The target is pyridoxamine 5'-phosphate oxidase from Actinomycetota.

Target sequence: MNGSGIDWEAAANHWIDQEVGEARMPEGELIAEIEEFLGRHKICALATAGAGIVRNTTVEYVHAEGAFWIVSEGGLKFRALQANSNVCLVIHDEDTSFDTLAGLQVTGTAEVLEPFGAEYEHACLLRGIPVERLRKLSFVMNIIKVVPTRYDYVNGRLKERGFSARQHVDL

Starting minibinder sequence: GMSESELEDLIFYAKLFIRNGFQSEDARYIIALAYMQINGEDTSISREEILKLYDENPEKYRAGVRDYQ

The two are predicted to dock like this:
């Protein structure tokens, strides 16, 4: 043990160890399931960590072209992002029972887009935002692009379809 | 006055800022102005006075814009 009574390896590997023998969804079916889930939600919690700062911030997202497009006025998450582009998004249903709750953990990398650069303007197009009116603001609306590298999906109702409640895919 | 297109854009931005929790002076002003245009209120008063009205009762302006069709 690392000088404590905590078995860090057993704790960290718990779900990996449970996956043996569990029924996986085919990846194409899982991605379609996740994309349907993403399409019926608008809000996520964005986790950022860097420079000794951890933030977990409620933000609106749009999922399009394989990425997550987030507008933000500002905040301490930008100090974290400057130091570390690795992020995690969580989206979940509002259900009151954890055993039927659907939730998605999105692991990915974030980029704060150059204001009014080509990719920033493309993000505005994807979000239906008229770019030229933004230029007239006294503040800069930030856009964060998150490119996912892994989905971890939990949905207790998958058991009714013969699958494990816990699914994942690397992208 | 404000054209139909200009009003549509104003409401669009106001709703965007409400949904995303923006609190900057310009965001608050845009939300208040959108509310006032929707409800036919006098918008000839100063920006400073509009912001004061907003800051005295933000949920009035936010709810009024949020619920507008």
């Amino acid at each position: 043990m690392n000088g404590s009574g905590i078995d860090w390896e057993a704790a960290a590997n718990h779900w990996i160890d449970q996956e043996v023998g569990e029924a996986r969804m085919p990846e194409g079916e899982l991605i379609a399931e996740i994309e349907e889930f993403l399409g019926r939600h608008k809000i996520c919690a964005l986790a950022t960590a860097g420079a000794g700062i951890v933030r977990n911030t409620t933000v609106e997202y749009v999922h399009a072209e394989g990425a997550f497009w987030i507008v933000s006025e500002g905040g301490l998450k930008f100090r974290a992002l400057q130091a570390n582009s690795n992020v995690c998004l969580v989206i979940h249903d509002e259900d009151t029972s954890f055993d039927t709750l659907a939730g998605l953990q999105v692991t990915g990398t974030a980029e704060v887009l150059e204001p009014f650069g080509a990719e920033y303007e493309h993000a505005c197009l994807l979000r239906g935002i008229p770019v030229e009116r933004l230029r007239k603001l006294s503040f800069v609306m930030n856009i964060i692009k998150v490119v996912p590298t892994r989905y971890d999906y939990v949905n207790g109702r998958l058991k009714e379809r013969g699958f494990s409640a816990r699914q994942h895919v690397d992208l | 006055g404000m054209s139909e297109s200009e009003l549509e854009d104003l409401i669009f931005y106001a709703k965007l800022f409400i949904r995303n929790g923006f609190q900057s002076e310009d965001a608050r002003y845009i939300i208040a102005l959108a509310y006032m245009q929707i409800n036919g209120e006098d918008t000839s008063i100063s920006r400073e006075e509009i912001l004061k009205l907003y800051d005295e009762n933000p949920e009035k302006y936010r709810a009024g814009v949020r619920d507008y069709q």

All structures and binding outcomes described here are computed predictions, not measurements.

## Ser24 to Lys

The binder's Ser24, in the loop between its first two helices, hydrogen-bonds to the target's Glu73 through both backbone and side chain, and touches target Phe139. The binding outlook for Ser24 to Lys is predicted to be positive. Lysine gives up the side-chain hydrogen bond but keeps the backbone one, and lies against both Glu73 and Phe139. Its longer chain probably covers this surface better, and its charge may suit the glutamate, although no salt bridge appears. This variant becomes the baseline.

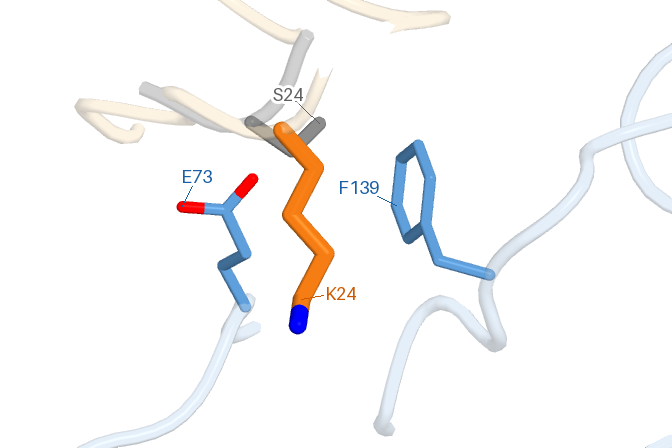
Ser24 to Lys beside Glu73 and Phe139, with the old side chain in gray, the new one in orange and the target's residues in blue. Throughout, dashed lines are the polar contacts of just the one model drawn; some don't hold up in repeat predictions, and the text doesn't count them.

## Tyr13 to Trp

On the binder's first helix, Tyr13 rests against target Ile129, Pro130, Arg133 and Leu134 and hydrogen-bonds to the Pro130 backbone. Applied to the baseline, Tyr13 to Trp is predicted to disfavor binding. Tryptophan touches the same residues without the hydrogen bond, while binder Phe17 reaches target Leu137. The larger ring may be awkward to fit against this target helix, and Tyr13 stays.

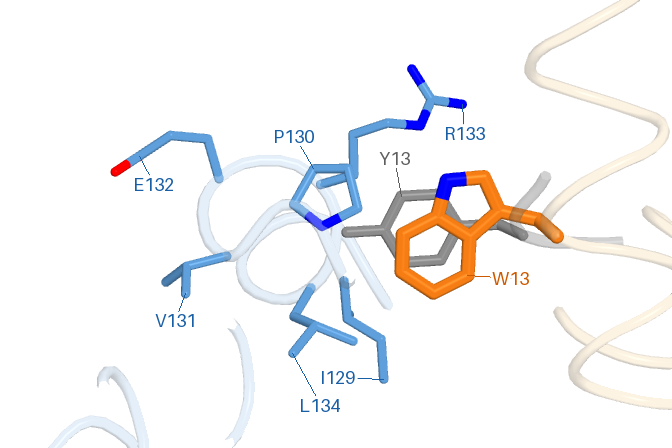
Tyr13 to Trp, with target residues Ile129 through Leu134.

## Asn20 to Glu

Asn20, also on the binder's first helix, hydrogen-bonds to target Glu60 and touches Val71. With Asn20 to Glu, modelled binding is far weaker than the baseline's. The glutamate retains Val71 and forms a salt bridge with target Arg127, but it puts a negative charge beside Glu60. Trading a hydrogen bond for that repulsion probably costs more than the bridge returns, and the mutation is dropped.

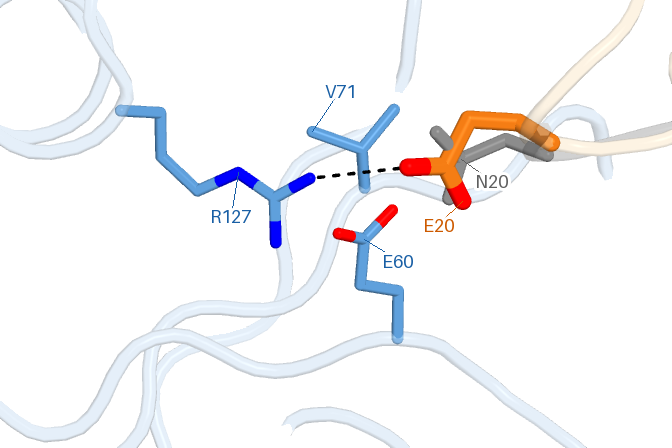
Asn20 to Glu among target Glu60, Val71 and Arg127.

## Ala27 to Ile

Ala27, on the binder's second helix, sits against target Phe139. Predicted affinity after Ala27 to Ile stands far below the baseline's. Isoleucine adds contact with target Leu137, but on the first helix, binder Phe12 loses target Ile129 and Pro130, and binder Tyr13 loses Ile129. The extra bulk seems to lever the binder away from contacts elsewhere, so alanine is retained.

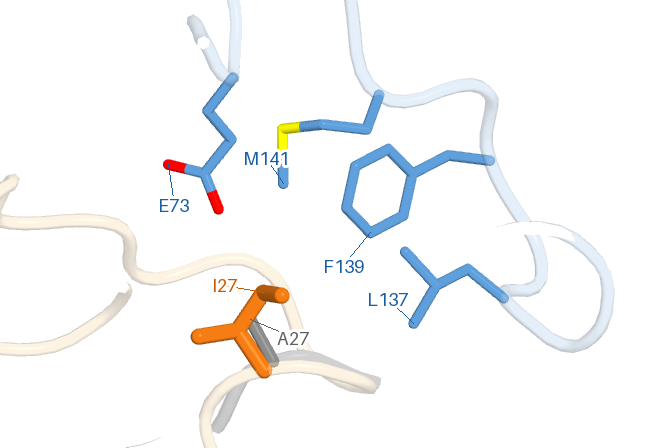
Ala27 to Ile near target Leu137, Phe139 and Met141.

## Arg19 to Gln

Arg19, on the binder's first helix, lies against target Glu60 and forms a salt bridge with it, despite the like charge of target Arg127 nearby. In the model, Arg19 to Gln appears to leave the binder much worse at binding. The variant cannot be placed reliably on the target, so there are no new contacts to interpret. Neutral glutamine cannot make the salt bridge, which is the likeliest cause. The baseline is unchanged.

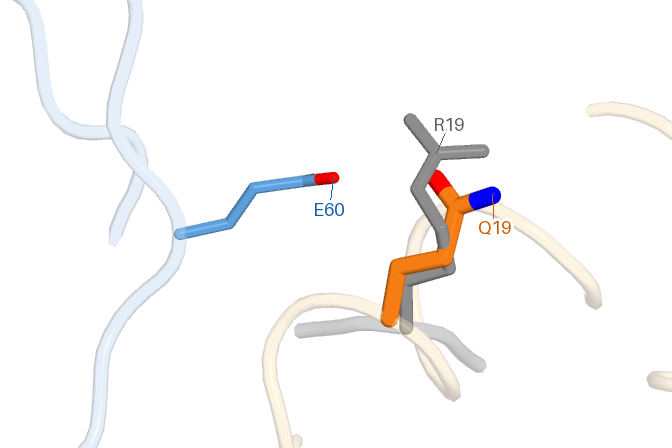
Arg19 to Gln, with target Glu60.

## Ile30 to Phe

Ile30, on the binder's second helix, only grazes target Arg133 and Leu137. Relative to the baseline, Ile30 to Phe reduces predicted binding. The ring makes fuller contact with both residues, but binder Phe17 shifts from target Phe139 to Leu137. Filling this gap may come at the expense of a more useful aromatic contact, and the mutation is set aside.

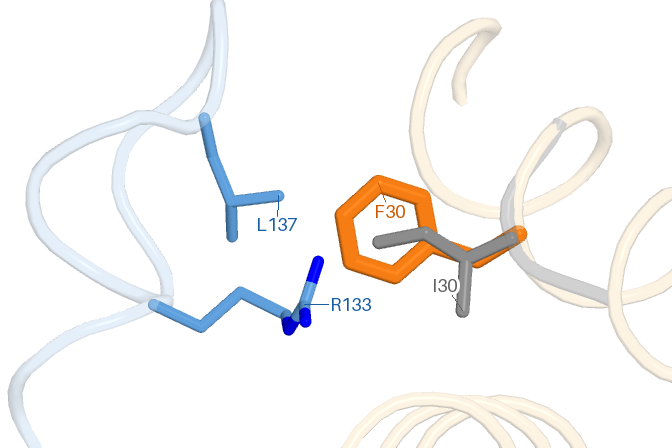
Ile30 to Phe beside target Arg133 and Leu137.

## Phe22 to Arg

Phe22, in the binder's loop, nestles among target Ser72, Glu73, Phe139 and Met141. For Phe22 to Arg, the computed binding outlook is strongly negative. No dependable binding arrangement emerges. Although Glu73 might seem to invite a positive charge, a flexible, charged chain is probably a poor substitute for a nonpolar ring against Phe139 and Met141. Phenylalanine stays.

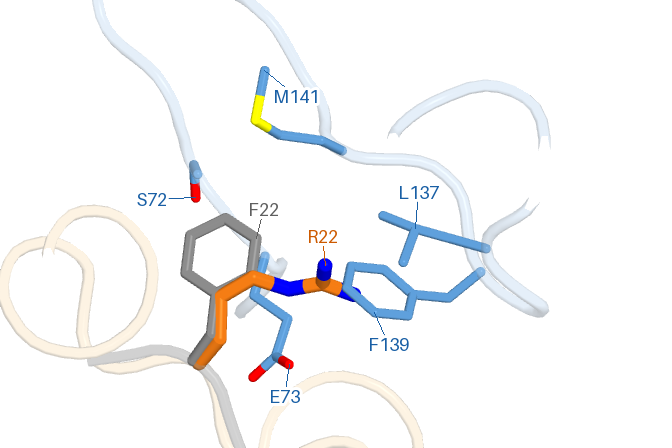
Phe22 to Arg, laid onto the earlier design's pose, with target Ser72, Glu73, Phe139 and Met141.

## Arg19 to Leu

The next mutation, Arg19 to Leu, replaces the binder's salt-bridge partner for target Glu60 with a nonpolar residue. It is predicted to disfavor binding heavily. As with glutamine, the model cannot settle on a position for the binder. Leucine suits a helix well but offers nothing to a carboxylate, which suggests that what matters here is the arginine's charge and reach. The variant is discarded.

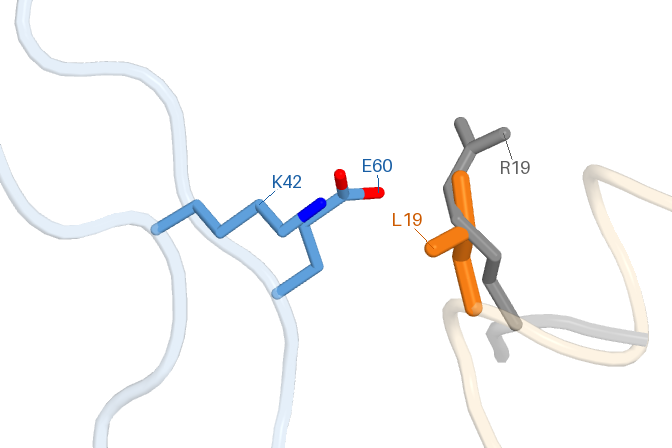
Arg19 to Leu, with target Lys42 and Glu60.

## Phe22 to Tyr

Phe22 to Tyr adds just a hydroxyl to the binder ring that contacts target Ser72, Glu73, Phe139 and Met141. This variant's modelled binding is far weaker than that of the baseline. Its placement is too uncertain for contacts to explain the result. Plausibly the site has neither room nor a hydrogen-bonding partner for the hydroxyl, so that being aromatic is not enough. The baseline keeps Phe22.

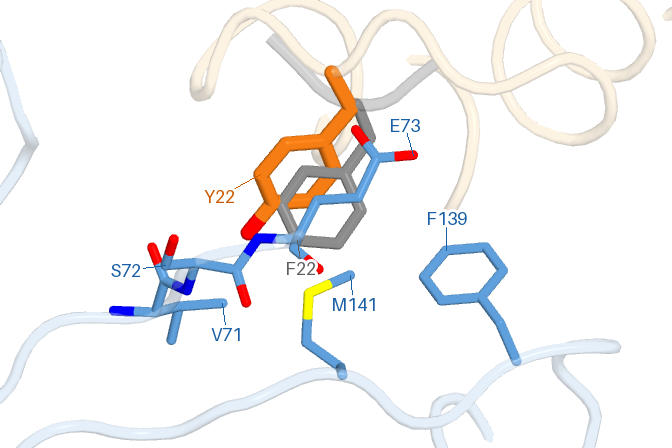
Phe22 to Tyr among target Val71, Ser72, Glu73, Phe139 and Met141.

## Arg19 to Glu

Arg19 to Glu reverses the charge of the binder residue paired with target Glu60. Affinity is expected to fall below the baseline's. The salt bridge gives way to neighboring negative charges, and the first helix shifts: binder Tyr13 leaves target Ile129 and Pro130 and hydrogen-bonds to the Arg133 backbone, while binder Asp9 pairs with target Lys136. These substitute contacts may be why the loss is milder than with the neutral replacements, though that is uncertain. Arg19 remains.

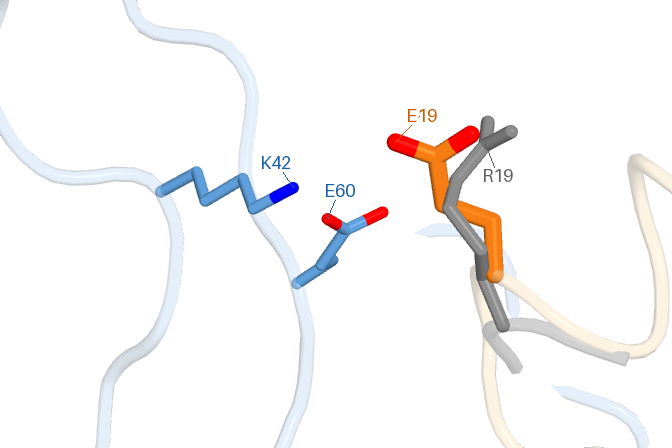
Arg19 to Glu, with target Lys42 and Glu60.

## Tyr13 to Leu

Tyr13 to Leu removes the binder ring that spans target Ile129, Pro130, Arg133 and Leu134, along with its hydrogen bond to the Pro130 backbone. In the model, this leaves the binder much better at binding. Leucine touches only Arg133 and Leu134, but its neighbors gain: binder Asp9 meets target Pro130, binder Leu10 meets Arg133, and binder Leu16 meets Val71.

A smaller side chain probably lets the whole helix seat more snugly. That fits the tryptophan result too, since both variants lose the hydrogen bond and only the bulkier one suffers. The baseline now carries Leu13 and Lys24.

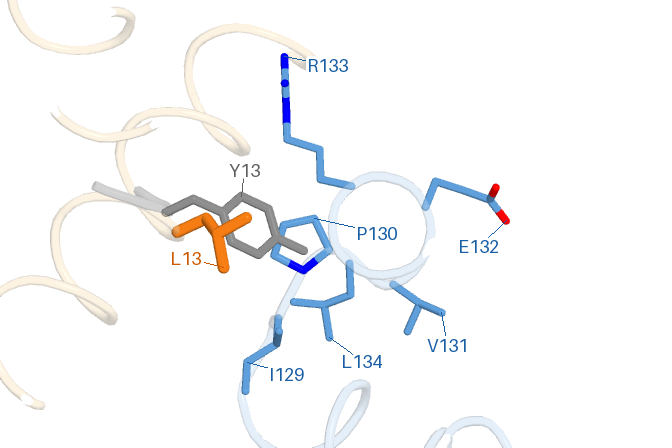
Tyr13 to Leu, with target residues Ile129 through Leu134.

## Phe12 to Trp

In this baseline, Phe12 on the binder's first helix lies over target Gly128 and Ile129. Phe12 to Trp sharply reduces predicted binding. Tryptophan keeps both contacts and extends to target Arg127 and Pro130, so the contacts alone do not explain the loss. The larger ring may simply fit this target loop less comfortably. It is not carried forward.

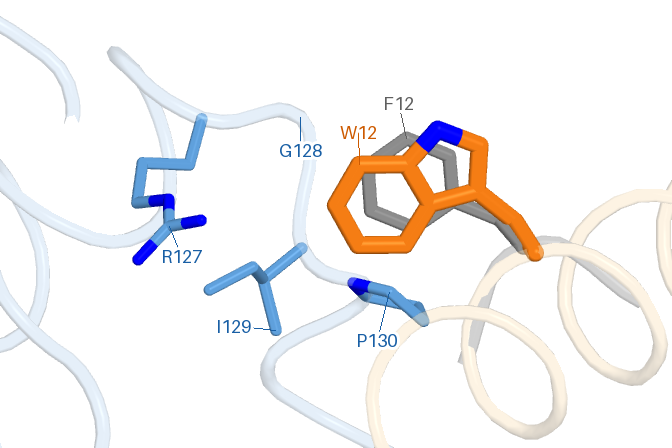
Phe12 to Trp against target Arg127, Gly128, Ile129 and Pro130.

## Asn20 to Glu, with Leu13 present

The binder's Asn20 still hydrogen-bonds to target Glu60 and touches Val71 when Asn20 to Glu is tried on the newer baseline. The predicted outlook is negative. Glutamate again bridges to target Arg127 while sitting close to Glu60, and binder Leu16 loses its contact with Val71. The penalty is smaller than before, but the same repulsion probably underlies it, and asparagine stays.

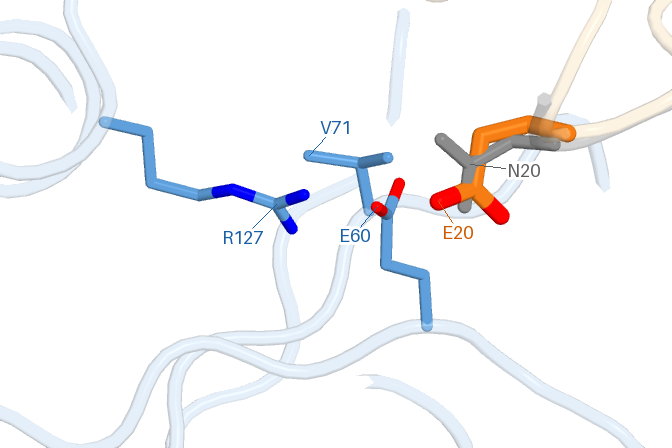
Asn20 to Glu in the Leu13 design, with target Glu60, Val71 and Arg127.

## Leu16 to Arg

Leu16, on the binder's first helix, fits between target Val71 and Ile129. Applied to the baseline, Leu16 to Arg strongly disfavors binding in the prediction. The model finds no trustworthy placement for the complex. A charged group would be costly to bury between these nonpolar side chains, and target Arg127 nearby could add repulsion. Leucine is kept.

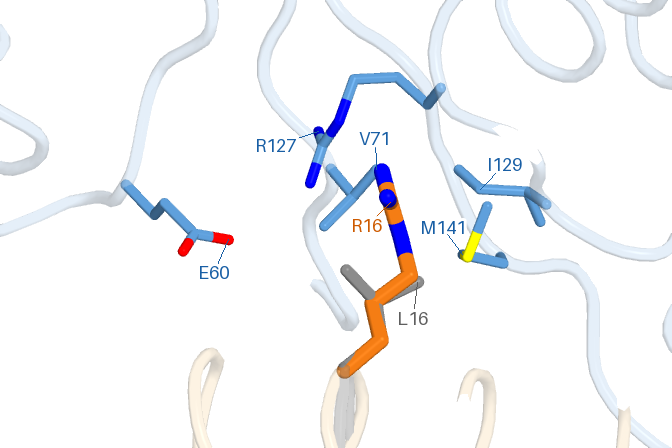
Leu16 to Arg, laid onto the earlier design's pose, with target Glu60, Val71, Arg127 and Ile129.

## Ala27 to Val

Ala27 to Val puts a small branched side chain where the binder's methyl group meets target Phe139. Computed binding is weaker than the baseline's. Valine still touches Phe139, but binder Phe17 moves from there to target Met141, and binder Leu16 and Asn20 both lose target Val71. As with isoleucine, added bulk appears to displace the first helix, despite some new contacts elsewhere. Ala27 stays.

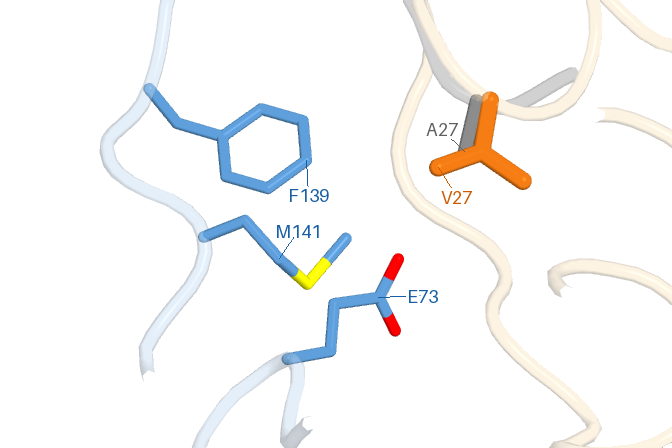
Ala27 to Val near target Glu73, Phe139 and Met141.

## Lys24 to Ser

The binder's Lys24 lies along target Glu73 and Phe139, with a backbone hydrogen bond to Glu73. After Lys24 to Ser, which restores the starting residue, predicted affinity stands below the baseline's. Serine regains its side-chain hydrogen bond but no longer lies along Glu73, and binder Ala27 loses Phe139. The longer lysine evidently suits the site with either tyrosine or leucine at position 13, and it is retained.

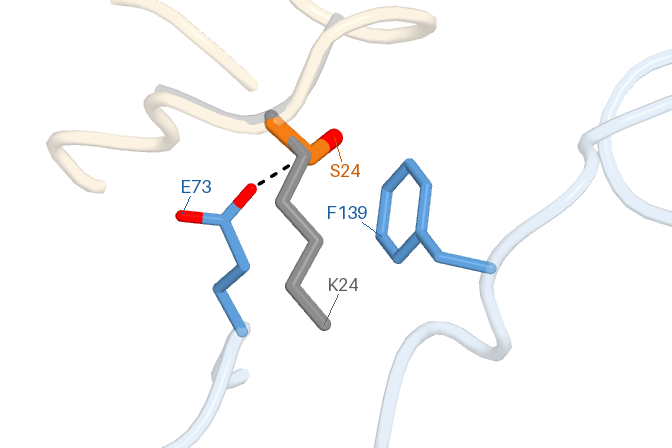
Lys24 to Ser beside target Glu73 and Phe139.

## Phe22 to His

Phe22 to His places a smaller, more polar ring at the binder position surrounded by target Ser72, Glu73, Phe139 and Met141. The binder appears far worse at binding in the model. Histidine holds Glu73 and Met141 but loses Ser72 and Phe139, and binder Phe17 and Ala27 also come away from Phe139. Phenylalanine thus seems to organize the whole cluster around that target ring, and it remains in place.

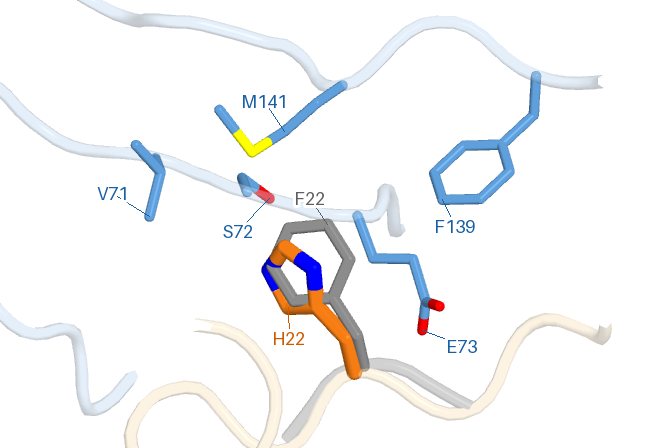
Phe22 to His among target Val71, Ser72, Glu73, Phe139 and Met141.

## Leu10 to Val

Leu10, early in the binder's first helix, touches target Arg133. Leu10 to Val does essentially nothing to predicted binding. Valine keeps that contact, and binder Leu13 picks up target Pro130. This position is probably peripheral enough for either side chain to serve. With no clear gain, the baseline keeps leucine.

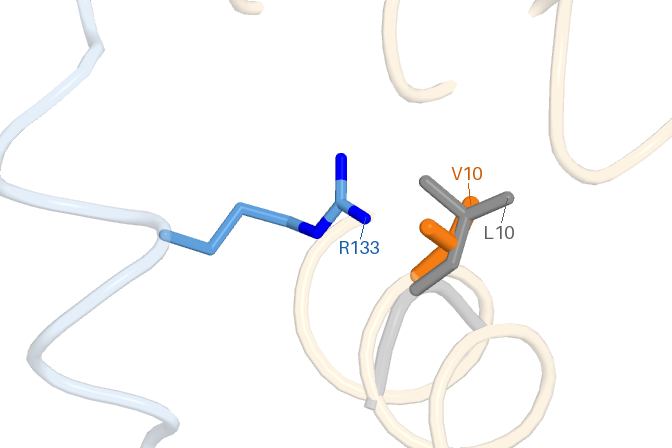
Leu10 to Val beside target Arg133.

## Asn20 to Lys

Asn20 to Lys brings a positive charge to the binder position that hydrogen-bonds to target Glu60 and touches Val71. The modelled binding outlook is strongly negative. Lysine forms a salt bridge with Glu60 but comes close to target Arg127, and binder Leu16 loses Val71. This mirrors glutamate: between oppositely charged target residues, either charge attracts one and presumably repels the other. Neutral asparagine stays.

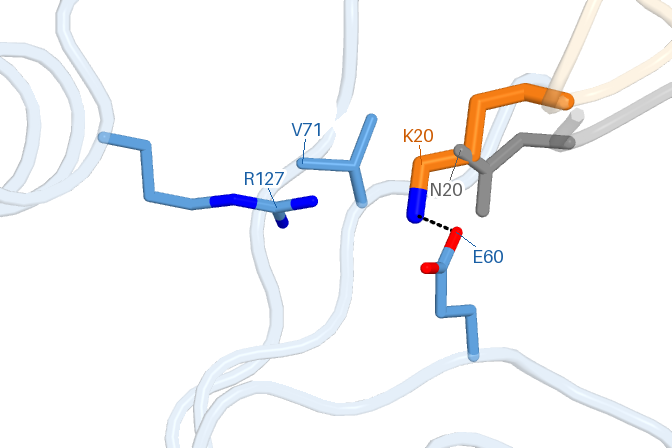
Asn20 to Lys among target Glu60, Val71 and Arg127.

## The resulting design and what the target favors

The best design overall carries Tyr13 to Leu and Ser24 to Lys. It is predicted to bind far better than the starting design, with a confidently modelled interface.

Final sequence: GMSESELEDLIFLAKLFIRNGFQKEDARYIIALAYMQINGEDTSISREEILKLYDENPEKYRAGVRDYQ

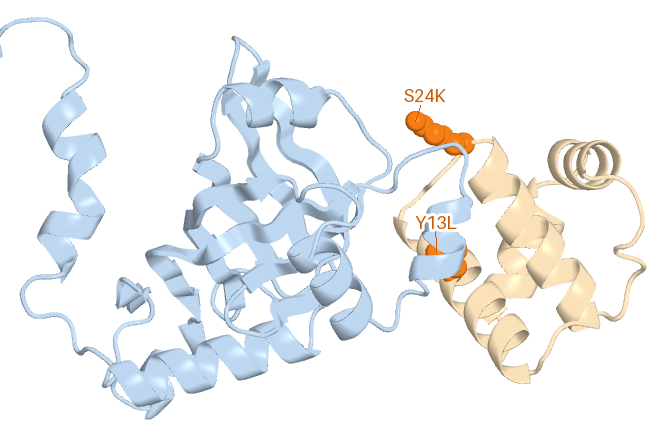
The whole final complex, with the target in pale blue, the binder in pale orange and the side chains that differ from the start as orange spheres.

The predictions favor a first helix with nonpolar side chains that fit without crowding. That means binder Phe12 over target Gly128 and Ile129, Leu13 against Arg133 and Leu134, and Leu16 between Val71 and Ile129. Position 10 accepts leucine or valine. Around target Phe139, the favored cluster has phenylalanine at binder position 22 and a small alanine at 27, joined by Phe17, which was not varied.

At target Glu60, the predictions favor a salt bridge from binder Arg19 and a neutral hydrogen bond from Asn20. Lysine is preferred to serine at binder position 24, alongside target Glu73. The backbone hydrogen bonds from binder residues 23 and 24 to Glu73 persist in the final model, as do those from binder Asp26 to target Ser138, though their importance was not tested.

The predictions argue against replacing Arg19, putting a charge at binder position 16 or 20, making the residue at 22 more polar, or enlarging those at 12, 13, 27 and 30. On this surface, an extra contact or salt bridge is a poor guide unless the neighboring residues also stay well seated.